The target is acylphosphatase: MKEARSESVGDQPVRVTVFVRGQVQGVGFRWWTRARALELGLAGHARNTDDGRVEVVAQGSRLAVARLVSLLGEQPSTTRRPGHVSGLSTPLEGSLRDDLSGFLER

The starting nanobody, numbered sequentially along its chain, is: QVQLVETGGGLVQAGGSLRLSCAASGRILGIFDNAWFRQAPGTEREFVALITPSGRTQYADSVKGRFVISRDNDKNMAYLQMNSLKSEDTAIYYCGAGLSLGGGPSRGPGAYAYWGQGTQVTVSS

Folding the sequences together gives this model.
């Protein structure tokens, strides 16, 4: 039996939306975001918006969502993040969705 | 990944002052809450102070008026100025970082995804 280590108090699920600014469309950024989100066990999507940003919606544990947001915003990237991130919007919490599975590029 | 390193701990006489620093690796674009917690032997990790990305602060009742938390986002640093120190302030002090969400910051340690290894503060009488 495996025992996972975590900060268990913050394991309540959360759904968070953040918009990523920069050179993030057409550079593989949504694919990279999906890969990181799946590694973290997050459901949601990364979607190109008409104004040149990428909308990232992630649902899962509070700690896993925080790790994804850190990867999106860190400078320099430790995970060979494609393109160039100039900023993130303030993350906004939304209502949980029980019909989600996986993480999509849109 | 964000790594946090605390410095500035040490031995100080009661009534004295000490300034703790928390250096973060990797630039985070000002979206995490920073907090200080402390832990004395045989106790649970206790909330001390927090500061949000917008600069709002909260303090444990036991430290209000004596401690001041601040941050410098350009340097990716957080600070805890501790004045009028008392023997009951003796503890290992930990810096934490966690996502700031719309429900407001949390005083619970489980809301913080990243932690330093801690720095010892000892207040002699």

Every structure and every effect on binding described here is predicted by computation rather than measured.

The first design, A113F, is disfavored by the calculation relative to the starting nanobody, which serves as the reference until a design improves on it. In CDR3, Ala113 only grazes target Leu63 and Ala66, whereas Phe113 packs against both and against Arg62. However, the nanobody shifts, losing its hydrogen bonds to target Gly10 and Ser70. The ring probably fits only by displacing its neighbors.

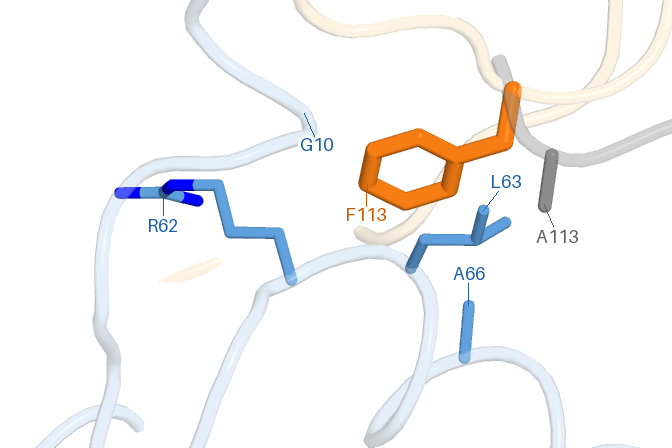
A113F beside target Gly10, Arg62, Leu63 and Ala66, with the old side chain gray, the new one orange and target residues blue. Throughout, dashed lines are the polar contacts of just the one model drawn; a bond that most other predictions lack is treated as absent in the text.

G103S+G110D, both in CDR3, is expected to enhance affinity. Gly103 has no stable partner, but Ser103 hydrogen-bonds to target Glu93 through both backbone and side chain. Asp110 trades glycine's backbone bond with target Gly10 for packing and hydrogen bonds at Ser8 and Val9. Short polar side chains suit such exposed groups, although neither mutation can be credited alone. The pair enters the reference.

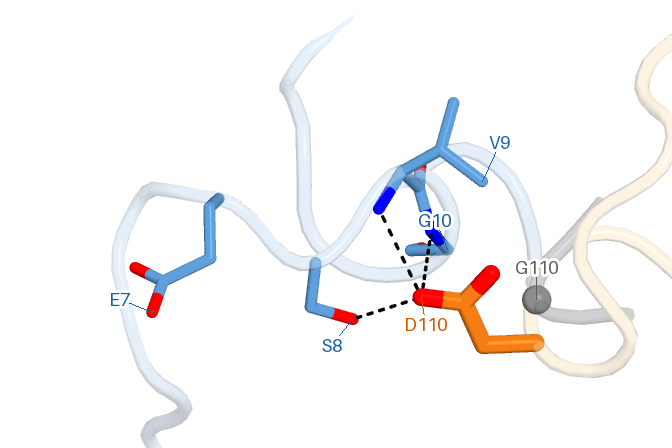
G110D beside target Ser8, Val9 and Gly10.

L99F+D110W brings a large predicted loss. In the reference, CDR3 Leu99 nestles against Val65, Ala66 and Val69 of a target helix and against nearby Pro91, while Asp110 bonds to target Ser8 and Val9. The double mutant cannot be placed reliably on the target, so its contacts are unknown. Either aromatic ring may be too bulky for its site.

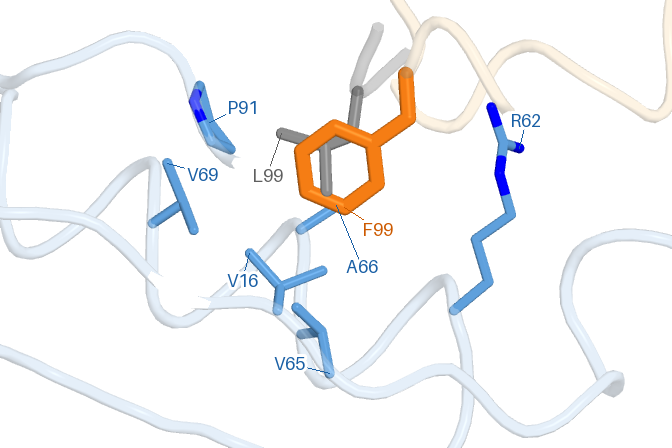
L99F with target Val65, Ala66, Val69 and Pro91.

The CDR1 mutation I31F is superior by the score and is carried forward. Ile31 only brushes target Val69, Leu88 and Pro91, whereas Phe31 rests against the latter two. Binder Tyr114 also gains contact with target Arg67. The longer, flat side chain seems to cover a hydrophobic patch that isoleucine can scarcely reach.

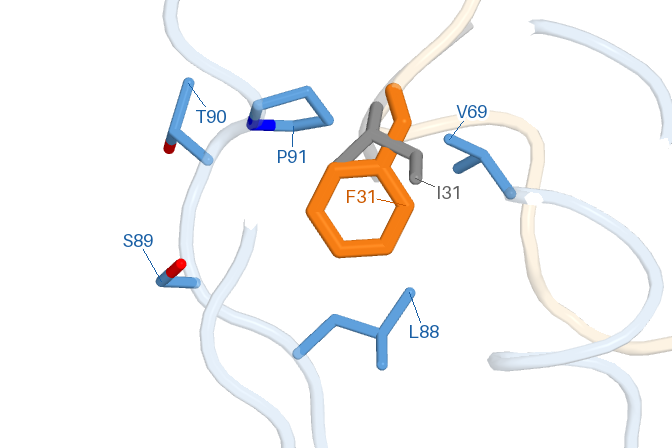
I31F beside target Val69, Leu88 and Pro91.

The calculation disfavors G102Y. In CDR3, Gly102 makes marginal contact with target Glu93, while Tyr102 lies against Thr90 and Leu92 and forms a backbone hydrogen bond with Pro91. Other contacts rearrange: some are gained, but binder Phe31 leaves target Pro91 and binder Ser103 loses its backbone bond to Glu93. The tyrosine apparently disturbs more useful interactions than it supplies.

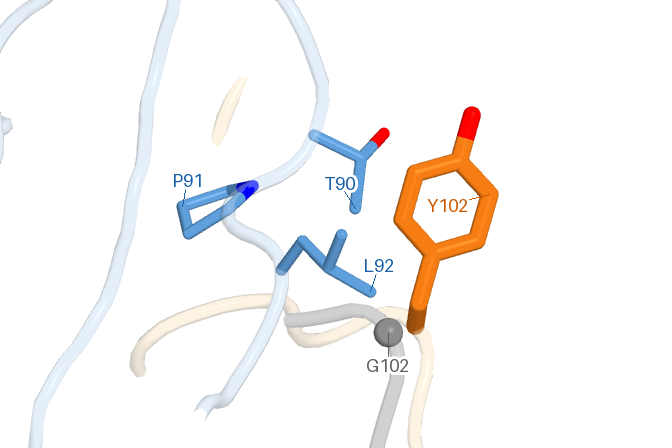
G102Y near target Thr90, Pro91 and Leu92, with the old binder superimposed on the new pose.

F32E+D110G is expected to reduce affinity greatly. In the reference, CDR1 Phe32 covers target Ala66 and Ser70, and Asp110 holds the target segment from Ser8 to Gly10. No dependable complex emerges for the mutant. Putting a charge in place of an aromatic ring and deleting a hydrogen-bonding side chain are both plausible causes.

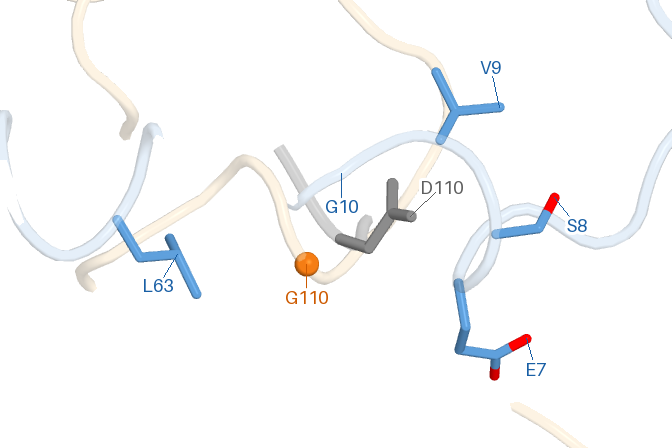
D110G with target Ser8, Val9, Gly10 and Leu63.

F31L+G102A is far inferior by the score. Leu31 keeps the contact with target Leu88 but not with Pro91, and Ala102, like glycine, hardly meets target Glu93. Binder Leu99 also slips from target Val65 toward Pro91. Leucine may span the patch poorly, or the added methyl group at 102 may restrict CDR3, but this design cannot separate the two.

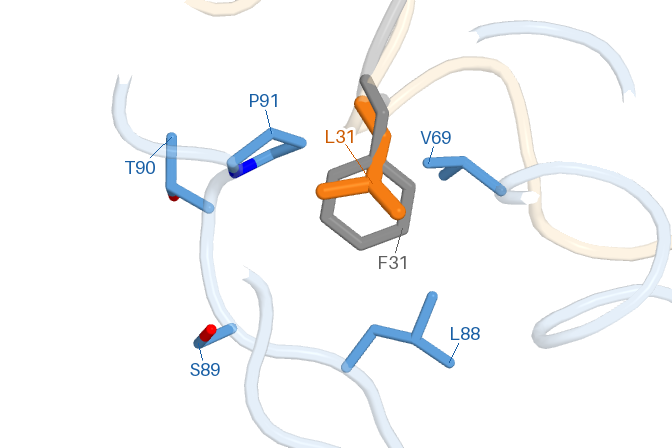
F31L beside target Val69, Leu88 and Pro91.

A large predicted loss follows from L99M. Met99 retains leucine's contacts with target Val65, Ala66 and Val69 and adds Pro91, so the local packing does not explain the result. Farther along CDR3, Leu101 loses target Glu93 and Asp110 loses its hold on target Val9. The longer, more flexible side chain may seat the loop differently, suggesting that shape matters here as well as hydrophobicity.

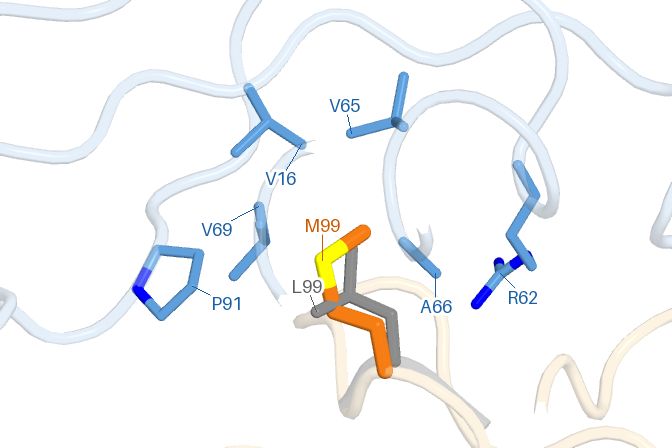
L99M among target Val65, Ala66, Val69 and Pro91.

F31I+D110G, which restores two starting residues, is strongly disfavored by the calculation. Ile31 reaches target Pro91 but not Leu88, and Gly110 loses the hydrogen bonds to target Ser8, Val9 and Gly10, leaving only faint contacts. Isoleucine is already known to score below phenylalanine at 31, and the size of this loss suggests that removing Asp110 adds to the cost.

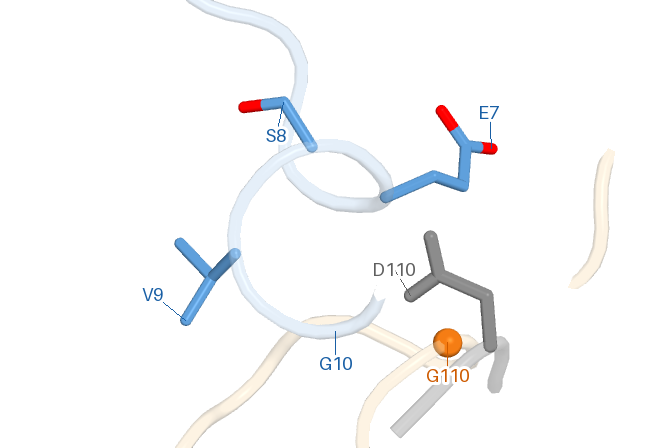
D110G beside target Glu7, Ser8, Val9 and Gly10.

F31M is expected to reduce affinity. Met31 touches target Leu88 and Pro91 just as Phe31 does, although binder Gln1 loses a backbone bond to target Thr78 and binder Tyr114 leaves target Arg67. A rigid ring may cover this patch better than a flexible chain, even when the partners are the same.

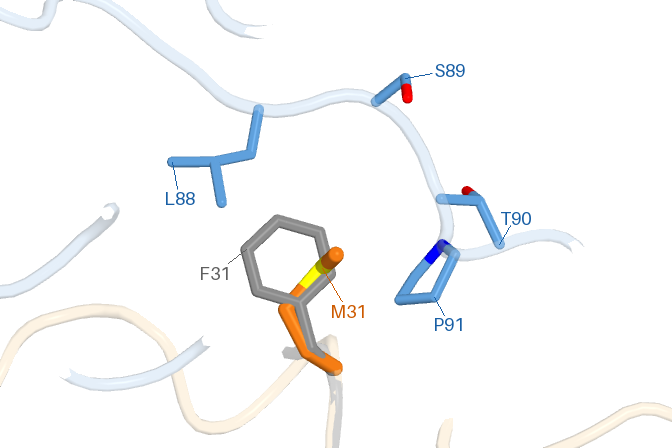
F31M beside the target stretch from Leu88 to Pro91.

G98A yields a predicted gain and joins the reference. Neither glycine nor alanine at this CDR3 position makes a lasting contact with the target, so contacts offer no explanation. Alanine allows fewer backbone conformations, and one possibility is that it steadies the loop immediately before binder Leu99.

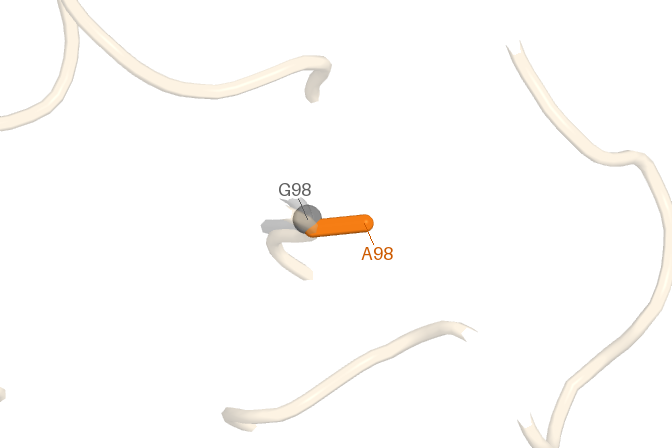
G98A, with no target residue near enough to be drawn.

By the score, G102R+A113T is far inferior. Arg102 exchanges glycine's faint contact with target Glu93 for a backbone bond to Pro91 and packing against Leu92. Thr113 meets target Arg62 and Leu63 but lacks the backbone bond that Ala113 now makes to Arg67. Binder Gln1, Gly26 and Ile28 also lose contacts. As with the earlier enlargements at 102 and 113, new local contacts seem to come at the expense of the wider fit.

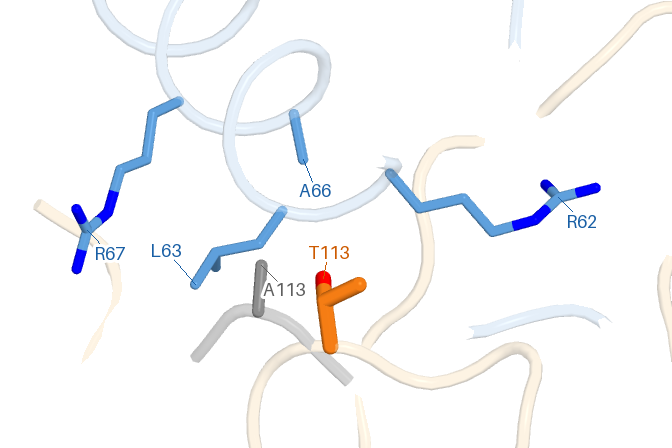
A113T beside target Arg62, Leu63, Ala66 and Arg67.

L99Y is expected to reduce affinity sharply. Leu99 fits against target Val65, Ala66 and Val69, whereas the tyrosine variant has no trustworthy binding arrangement. A large ring with a polar tip is probably ill suited to this nonpolar helix face. Together with L99M, the result points to a narrow preference for leucine.

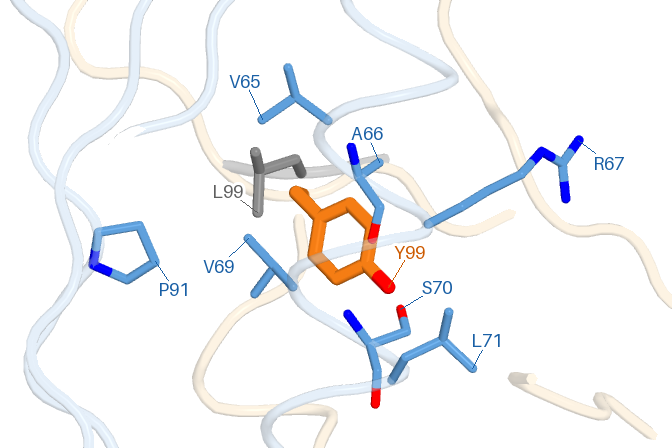
L99Y superimposed on the earlier design's pose, near target Val65, Ala66, Val69 and Pro91.

N34V+G108E is favored by the calculation, and both mutations are kept. Position 34 in CDR1 has no persistent target contact as either asparagine or valine. In CDR3, Glu108 packs against target Val9, where glycine had no stable partner. This contact presumably uses glutamate's methylene groups rather than its charge. The gain could arise there, from an internal effect of Val34, or from both.

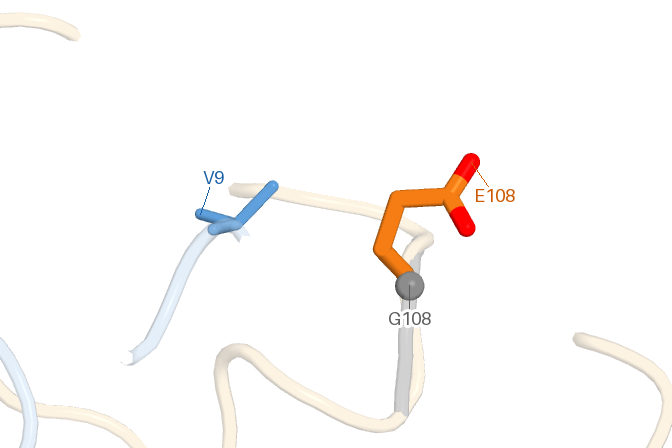
G108E beside target Val9.

R27H+D110H leaves predicted affinity essentially unchanged, so the reference stands. In CDR1, both Arg27 and His27 only skim target Gln75. His110 preserves the packing against target Ser8 and the backbone bond with Gly10 but lacks aspartate's hydrogen bonds to Ser8 and Val9. Those bonds may be dispensable, or their loss may be offset as binder Leu101 and Tyr114 gain contacts with target Val16 and Arg67, respectively.

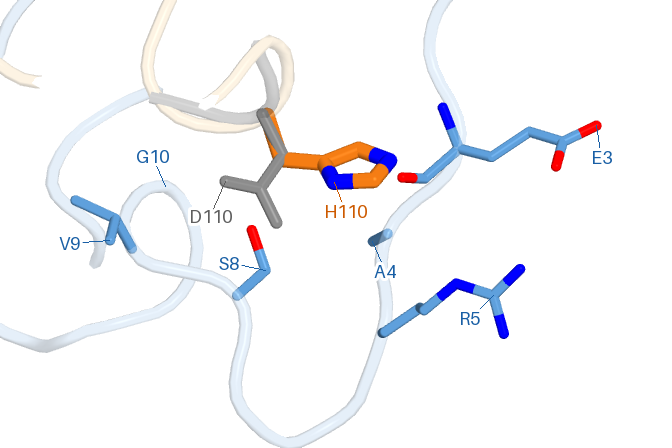
D110H beside target Ser8, Val9 and Gly10.

S106I+Y114D, both in CDR3, gives a predicted loss. Ile106 packs against target Val9 and Arg62, where serine only grazed Val9. Tyr114 both lies against and hydrogen-bonds to target Ser70, but Asp114 finds no stable partner, and binder Gln1, Leu99 and Asp110 lose contacts too. Aspartate is probably too short to replace the tyrosine, though the isoleucine may share responsibility.

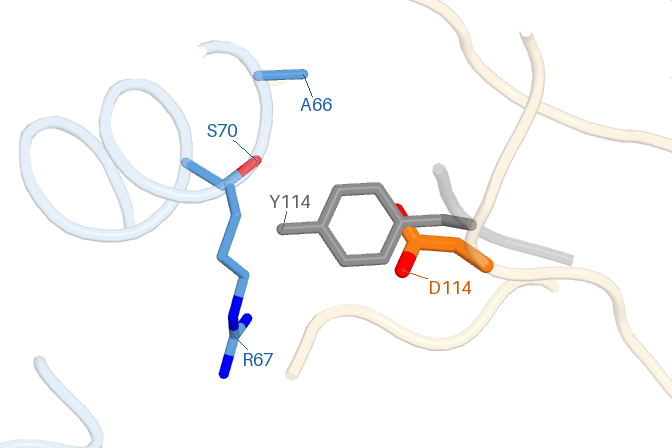
Y114D beside target Ala66, Arg67 and Ser70.

The calculation strongly disfavors F32I. Phe32 touches target Ala66 and Ser70 only lightly in the current reference, yet with isoleucine no reliable complex is obtained. Such slight contacts do not account for so large an effect. The ring may instead support the shape of the binding loops, which would also fit the result of F32E+D110G.

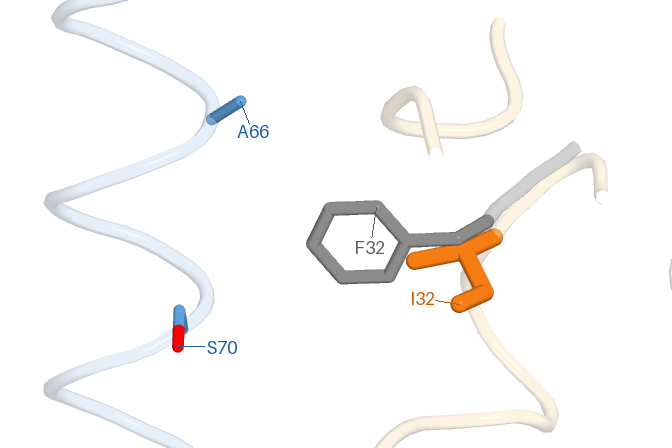
F32I with target Ala66 and Ser70.

The best design overall is I31F+N34V+G98A+G103S+G108E+G110D, which is far superior to the start by the score and has a confidently predicted interface. Its sequence is: QVQLVETGGGLVQAGGSLRLSCAASGRILGFFDVAWFRQAPGTEREFVALITPSGRTQYADSVKGRFVISRDNDKNMAYLQMNSLKSEDTAIYYCGAALSLGSGPSREPDAYAYWGQGTQVTVSS

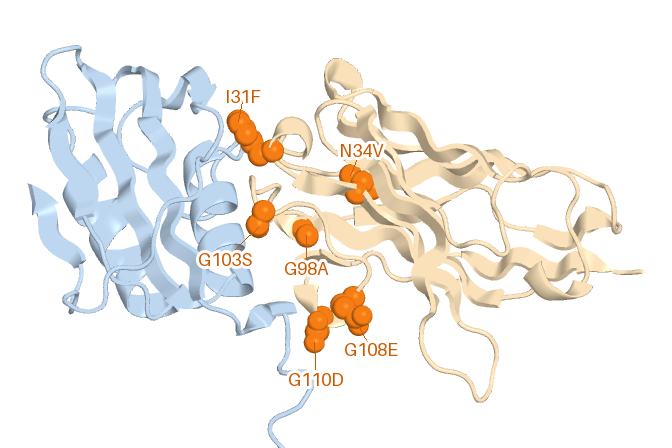
The final complex, with the target pale blue, the binder pale orange and the side chains that differ from the start as orange spheres.

For this target, the predictions favor a binder with closely fitted hydrophobic side chains at the center of the interface. Leucine is preferred at 99, against target Val65, Ala66 and Val69, and phenylalanine at 31, across target Leu88 and Pro91. Binder Phe32 is worth keeping despite its light contact, as is Tyr114, which pairs with target Ser70.

Around this center, the favored designs carry polar side chains: Ser103 bonds to target Glu93, Glu108 rests on target Val9, and Asp110 engages target Ser8 through Gly10. Each arrives as part of a double mutation, so its individual worth is uncertain, and histidine appears tolerable at 110. Alanine is favored over glycine at binder position 98 without any stable target contact, and Val34 accompanies Glu108 with no separate evidence of benefit.

The predictions argue against enlarging binder Gly102 or Ala113, placing methionine or an aromatic ring at 99, replacing the rings at 31, 32 or 114, and returning 110 to glycine. On this surface, a mutation that adds local contacts is often a predicted loss when it loosens those already made elsewhere.